User: The target is a bacterial ASCH domain-containing protein: MPCNILLISIKPEYANKIFEEQTKQVELRRVRTRVKTGDIVIVYASSPKKTFLGFFEVNFVVEKKASKNGLKEFWEQVKDHAGIKRKDFYKYYEGASVAVGIFFINAKKFENPIELHRLKEKISYLRPPQSYRYLNETEYKTIMLLGGENSYIMANKQTTNINY

The starting binder is an antibody Fv: VH: QVQLVQSGAEVKKPGASVKVSCKASGYLFLLDVIHWVRQAPGQGLEWMGRIKVDDGDTKYAPRLQDRVTMTRDTSTSTVYMELSSLRSEDTAVYYCARLPGGHGASRYWGQGTTVTVSS VL: DVVMTQSPLSLPVTLGQPASISCKSSQSVLLSDGDSLLNWFQQRPGQSPRRLIYEASDRDSGVPDRFSGSGSGTDFTLKISRVEAEDVGVYYCMQSLGGKATFGQGTRLEIK

Where do they meet?

Advisor: Every structure and binding effect here comes from computation, not from measurement. Numbering is sequential along each chain, and binder residues are marked heavy or light.

Heavy Leu28, Leu30 and Leu31 cover a patch formed by target Gln25, Phe60, His81, Phe103 and Ile105, with heavy Asp54 at its edge. Heavy Arg98 and Ser106 hold target Asp80, while heavy His103 lies against target Lys17 and residues 83 to 85. CDR-L1 faces the target helix spanning Glu13 to Glu21, and light Glu55 and Asp58 form salt bridges with target Lys17 and Lys85, respectively.

User: What does heavy L31T do?

Advisor: Heavy Leu31, in CDR-H1, nestles against target Gln25, His81 and Phe103. The mutant is a poorer predicted binder than the starting baseline. It has no reliable pose, but a shorter, more polar threonine probably covers those rings less well.

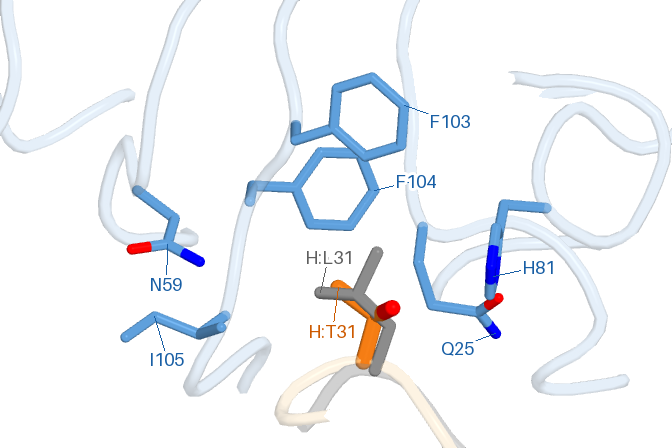
Heavy L31T near target Gln25, His81 and Phe103, with the old side chain gray, the new one orange and target residues blue. These views use one predicted model apiece and draw its polar contacts as dashes; the text goes by what most predictions agree on, which may be fewer bonds.

User: And heavy G104Y?

Advisor: This CDR-H3 glycine grazes target Lys79, Asp80 and Ile84. The swap is predicted to be tolerated, without a gain, so the baseline stays. Tyrosine rests against target Trp75 and Lys79, while light Asp58 loses its salt bridge to target Lys85. Added contact does not necessarily improve a design.

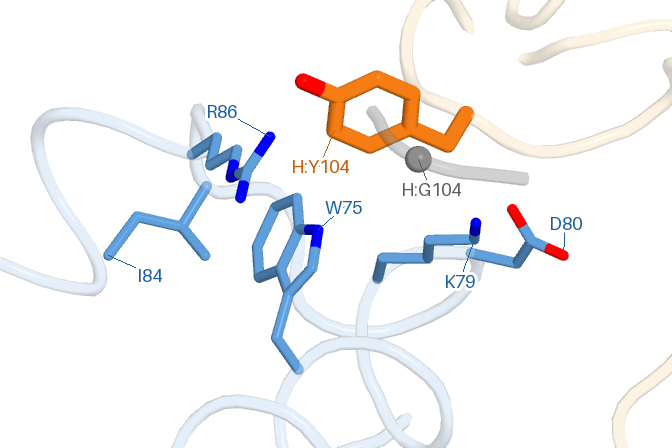
Heavy G104Y near target Trp75 and Lys79, with the old binder laid onto the new pose.

User: What about light D58E?

Advisor: Light Asp58, in CDR-L2, pairs with target Lys85. The mutant scores about level with the baseline and is not kept. Glutamate preserves the charge but makes no lasting contact, suggesting that this salt bridge contributes little.

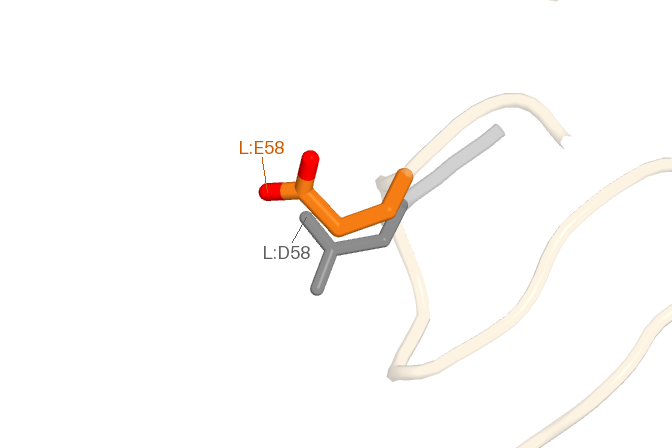
Light D58E, with the old binder laid onto the new pose and no target residue close enough to draw.

User: How does heavy D32Y fare?

Advisor: Heavy Asp32, in CDR-H1, only brushes target His81. This one comes out behind in the prediction. Its placement is uncertain, so contacts cannot say whether the added ring or the lost charge is responsible.

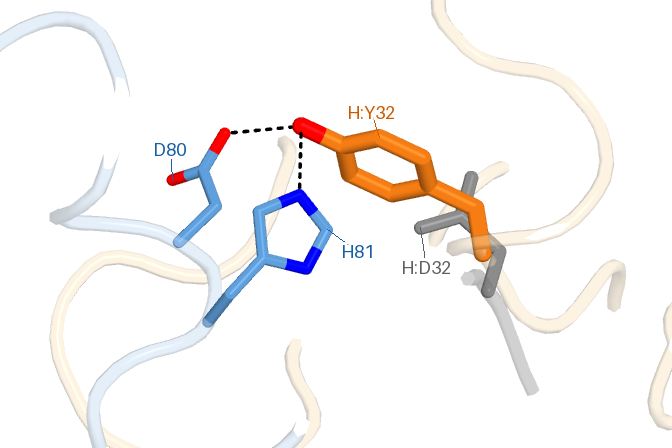
Heavy D32Y beside target Asp80 and His81.

User: What happens with heavy G104W?

Advisor: The baseline still has glycine here, lightly touching target Lys79, Asp80 and Ile84. Tryptophan is predicted to be damaging, and no dependable pose emerges. Since tyrosine is tolerated, the position evidently accepts some bulk, but perhaps not the broader indole ring.

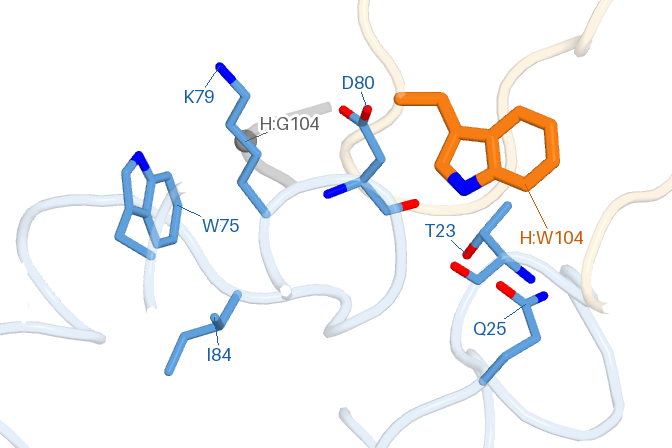
Heavy G104W laid onto the earlier design's pose, near target Trp75, Lys79, Asp80 and Ile84.

User: And heavy G101R?

Advisor: Heavy Gly101, in CDR-H3, skims target Glu21 and Thr23. The mutant scores below the baseline, with its pose unresolved. Arginine might seem suited to the nearby glutamate, but the loop may need glycine's small size or flexibility.

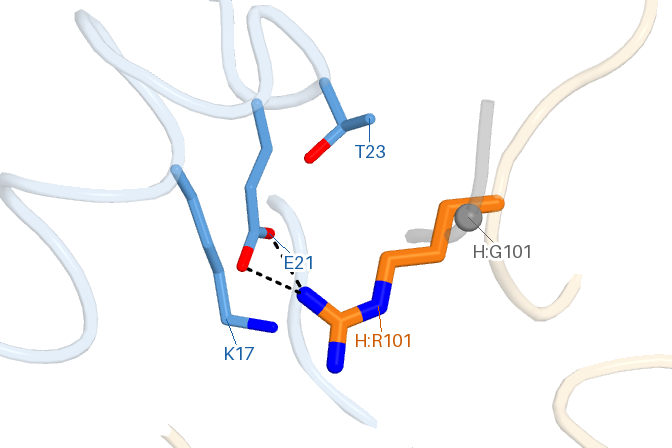
Heavy G101R near target Lys17, Glu21 and Thr23.

User: What about heavy P100L?

Advisor: Heavy Pro100, next door in CDR-H3, also makes only glancing contact with target Glu21 and Thr23. The mutant is a far better predicted binder and becomes the baseline. Leucine settles against target Thr23, and light Gly99 gains a backbone-to-backbone hydrogen bond with target Glu20. Leucine offers a nonpolar surface for the threonine's methyl group, and removing proline's constraint may also let the loops seat better.

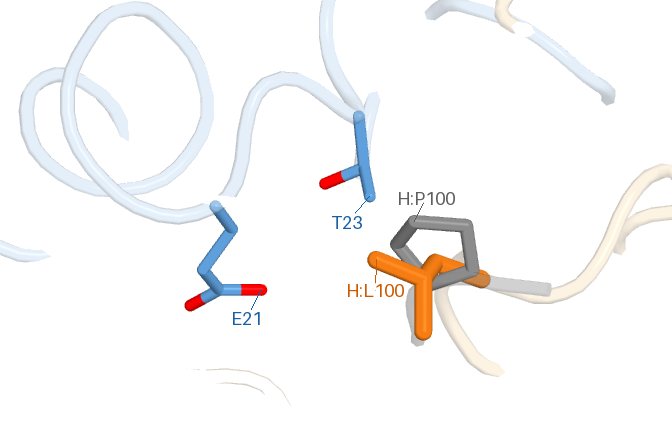
Heavy P100L beside target Glu21 and Thr23.

User: How does light L30V compare?

Advisor: Light Leu30, in CDR-L1, has no consistent target contact. The prediction is essentially unchanged, and the swap is not carried forward. Valine is equally uninvolved, and although light Asp35 gains a salt bridge to target Lys17, it brings no evident benefit.

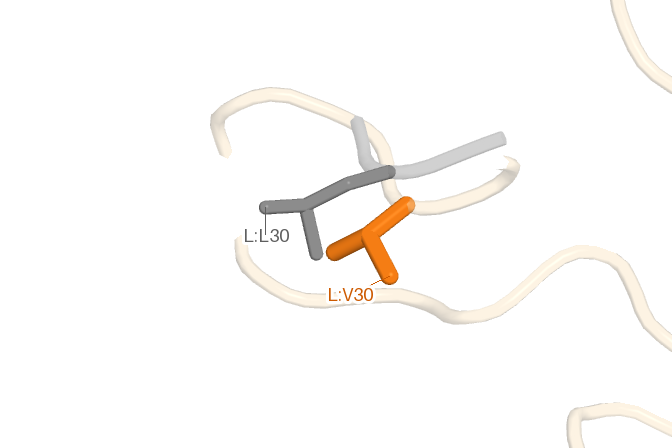
Light L30V, with no target residue close enough to draw.

User: What does heavy D54S do?

Advisor: Heavy Asp54, in CDR-H2, leans on target Ile105 and hydrogen-bonds to the backbone of target Asn106. The mutant comes out far behind in the prediction. There is no trustworthy pose to inspect, but serine may be too short to preserve that bond, and it lacks the charged carboxylate.

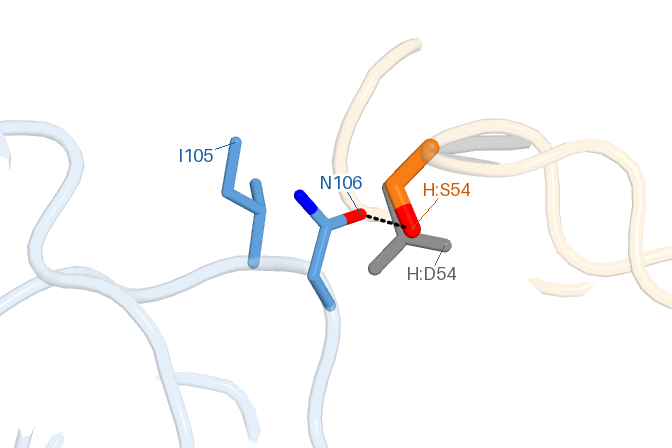
Heavy D54S beside target Ile105 and Asn106.

User: And light D33G?

Advisor: Light Asp33, in CDR-L1, lies against target Glu13 and hydrogen-bonds to target Asn16. The swap is predicted to be advantageous and joins the baseline. Glycine makes no stable contact, and heavy Leu100 loses its packing against target Thr23. Removing a negative charge beside target Glu13 plausibly outweighs those losses, though a more flexible loop could also help.

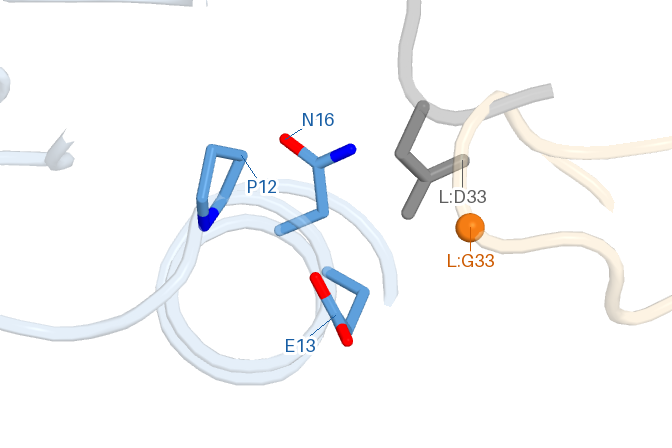
Light D33G near target Pro12, Glu13 and Asn16.

User: What about light S96T?

Advisor: Light Ser96, in CDR-L3, has no regular partner on the target. The mutant scores below the baseline. Threonine finds no partner either; heavy Leu100 regains target Thr23, while heavy His103 loses its contact with target Lys85. The extra methyl may nudge neighboring CDR-H3, which would make the effect indirect.

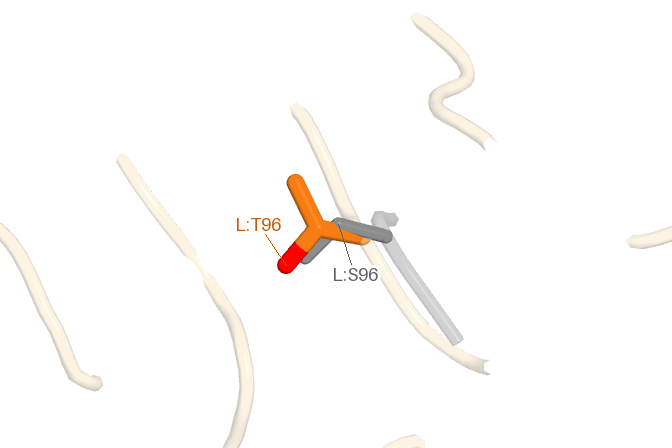
Light S96T, with no target residue near enough to show.

User: How does light G98K fare?

Advisor: This CDR-L3 glycine just reaches target Glu20. The mutant is a poorer predicted binder. Lysine also only brushes that glutamate, forming no salt bridge despite the opposite charge. The contacts leave the drop unexplained, although the loop may prefer glycine.

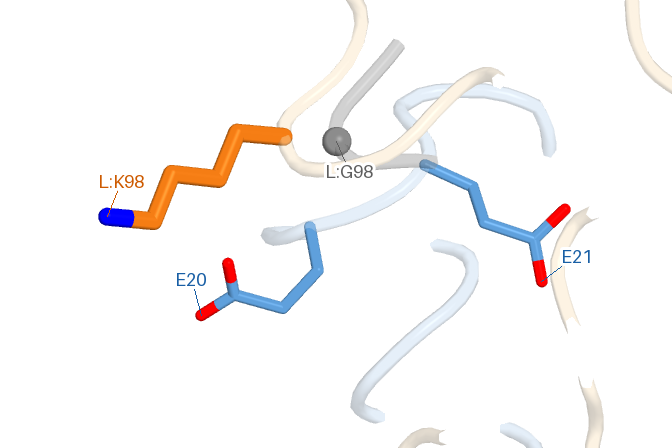
Light G98K near target Glu20 and Glu21.

User: What happens with heavy R107E?

Advisor: Heavy Arg107, in CDR-H3, makes no persistent contact with the target. Reversing its charge is predicted to be damaging. Glutamate makes none either, while heavy His103 gains packing against target Lys17. That does not account for the result; longer-range repulsion from target Asp80 is one possibility.

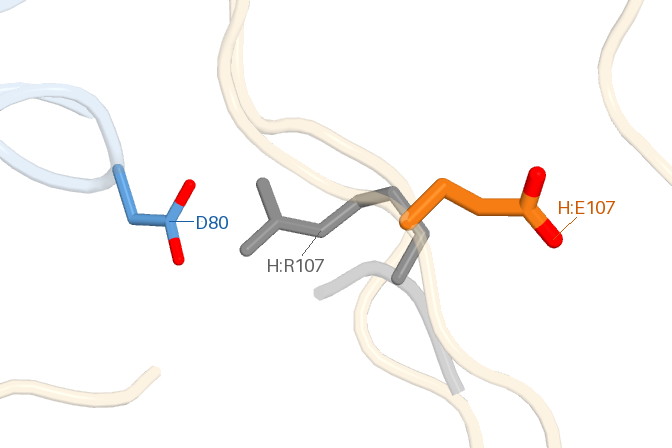
Heavy R107E near target Asp80.

User: And heavy V33I?

Advisor: Heavy Val33, in CDR-H1, lightly touches target Gln22 and Gln25. The mutant scores far below the baseline. Isoleucine presses against target Gln22, light Leu31 meets target Glu20, and light Ser32 hydrogen-bonds to target Lys49, but light Asp35 comes close to the like-charged target Glu21. One extra carbon may be enough to shift the antibody into a less favorable fit.

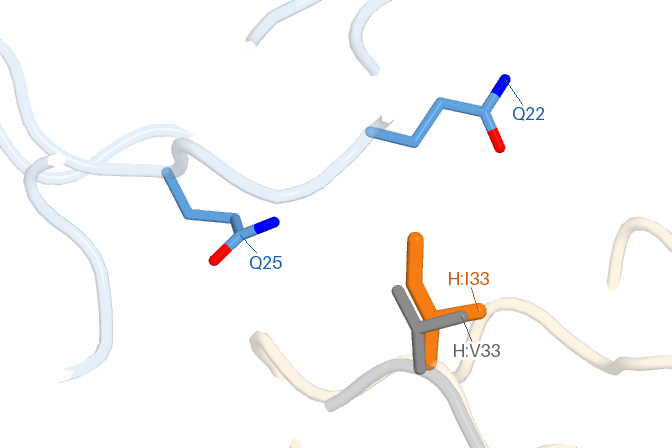
Heavy V33I beside target Gln22 and Gln25.

User: What does heavy D55E do?

Advisor: Heavy Asp55, in CDR-H2, grazes target Asn106 and Ala107. The swap is predicted to be strongly damaging. Glutamate lies against target Asn106, heavy Leu100 against target Thr23 and light Asp58 against target Lys85, but heavy Ser106 loses a hydrogen bond to target Asp80. The longer side chain may displace the binder at that bond's expense.

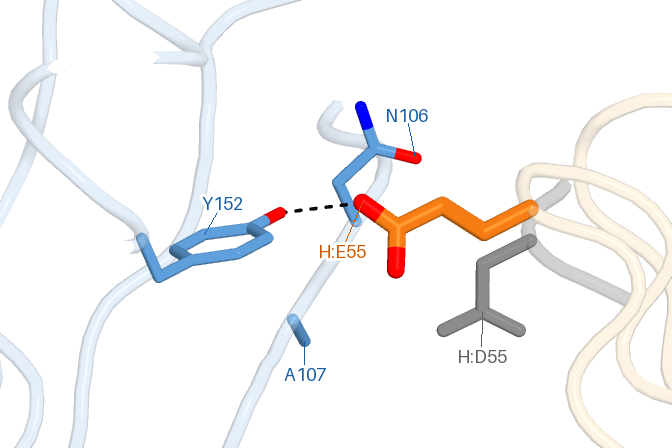
Heavy D55E near target Asn106, Ala107 and Tyr152.

User: How about light L31V?

Advisor: In the current baseline, light Leu31 of CDR-L1 has only marginal contact with target Glu21. The mutant comes out ahead in the prediction and becomes the baseline. Valine's contact is just as faint, but heavy Leu100 again rests on target Thr23. A smaller side chain may ease the approach to the target helix.

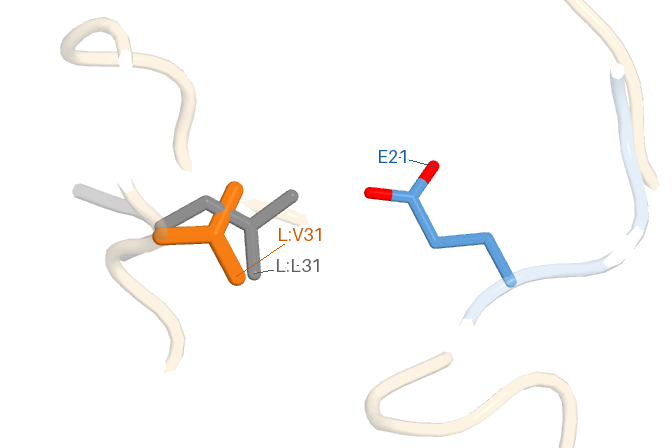
Light L31V beside target Glu21.

User: And heavy K52Q?

Advisor: Heavy Lys52, in CDR-H2, lies along target Gln22. The mutant scores below the baseline, so lysine stays. Glutamine keeps the same contact, which leaves the cause unclear; lysine's charge or reach may matter.

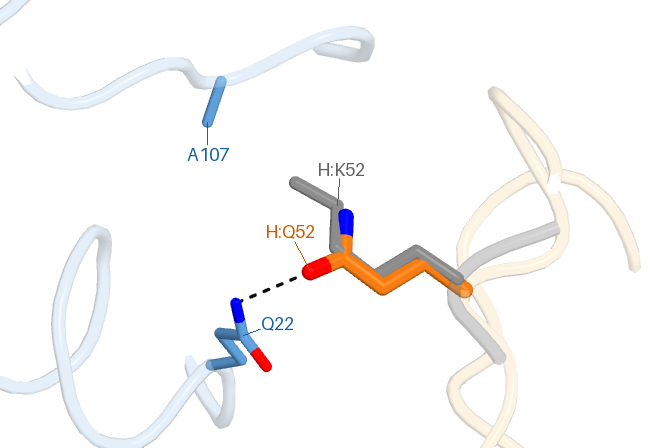
Heavy K52Q near target Gln22 and Ala107.

User: Which design is best overall?

Advisor: The one combining heavy P100L with light L31V/D33G, a far better predicted binder than the start, with a confidently modelled interface.

Its sequence is: VH: QVQLVQSGAEVKKPGASVKVSCKASGYLFLLDVIHWVRQAPGQGLEWMGRIKVDDGDTKYAPRLQDRVTMTRDTSTSTVYMELSSLRSEDTAVYYCARLLGGHGASRYWGQGTTVTVSS VL: DVVMTQSPLSLPVTLGQPASISCKSSQSVLVSGGDSLLNWFQQRPGQSPRRLIYEASDRDSGVPDRFSGSGSGTDFTLKISRVEAEDVGVYYCMQSLGGKATFGQGTRLEIK

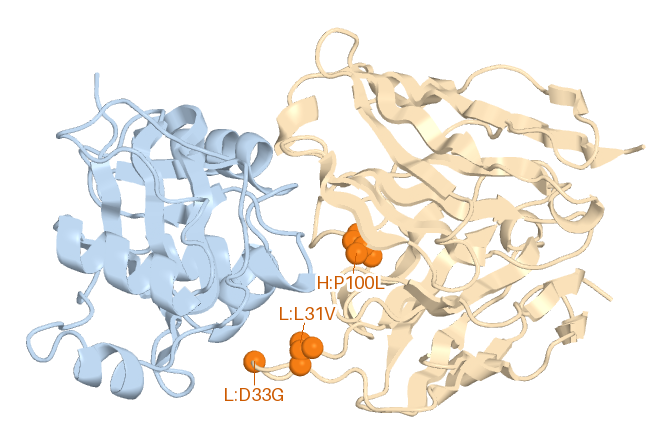
The whole final complex, with the target pale blue, the binder pale orange and side chains that differ from the start as orange spheres.

User: So what does this target want from a binder?

Advisor: The predictions favor nonpolar cover over target Phe60, His81 and Phe103, supplied by heavy Leu28 and Leu31, and an aspartate at heavy 54 to meet the backbone of target Asn106. They strongly prefer leucine to proline at heavy 100, by target Thr23. Along the acidic target helix, they favor small, uncharged residues: valine at light 31 and glycine at light 33.

Polar contacts complete the modelled interface. Heavy Arg98 and Ser106 hold target Asp80, heavy Arg50 and Lys52 meet target Gln22, light Glu55 pairs with target Lys17 and Lys85, and light Ser32 and Gly99 bond to target Asn16 and Glu20, respectively. Of these, only heavy Lys52 is tested by a swap, and it is preferred to glutamine.

The predictions argue against shortening heavy Leu31 or Asp54, and against enlarging heavy Val33, heavy Asp55 or light Ser96 by even one carbon. They also disfavor long basic side chains in place of heavy Gly101 or light Gly98, tyrosine at heavy 32, tryptophan at heavy 104 and glutamate at heavy 107.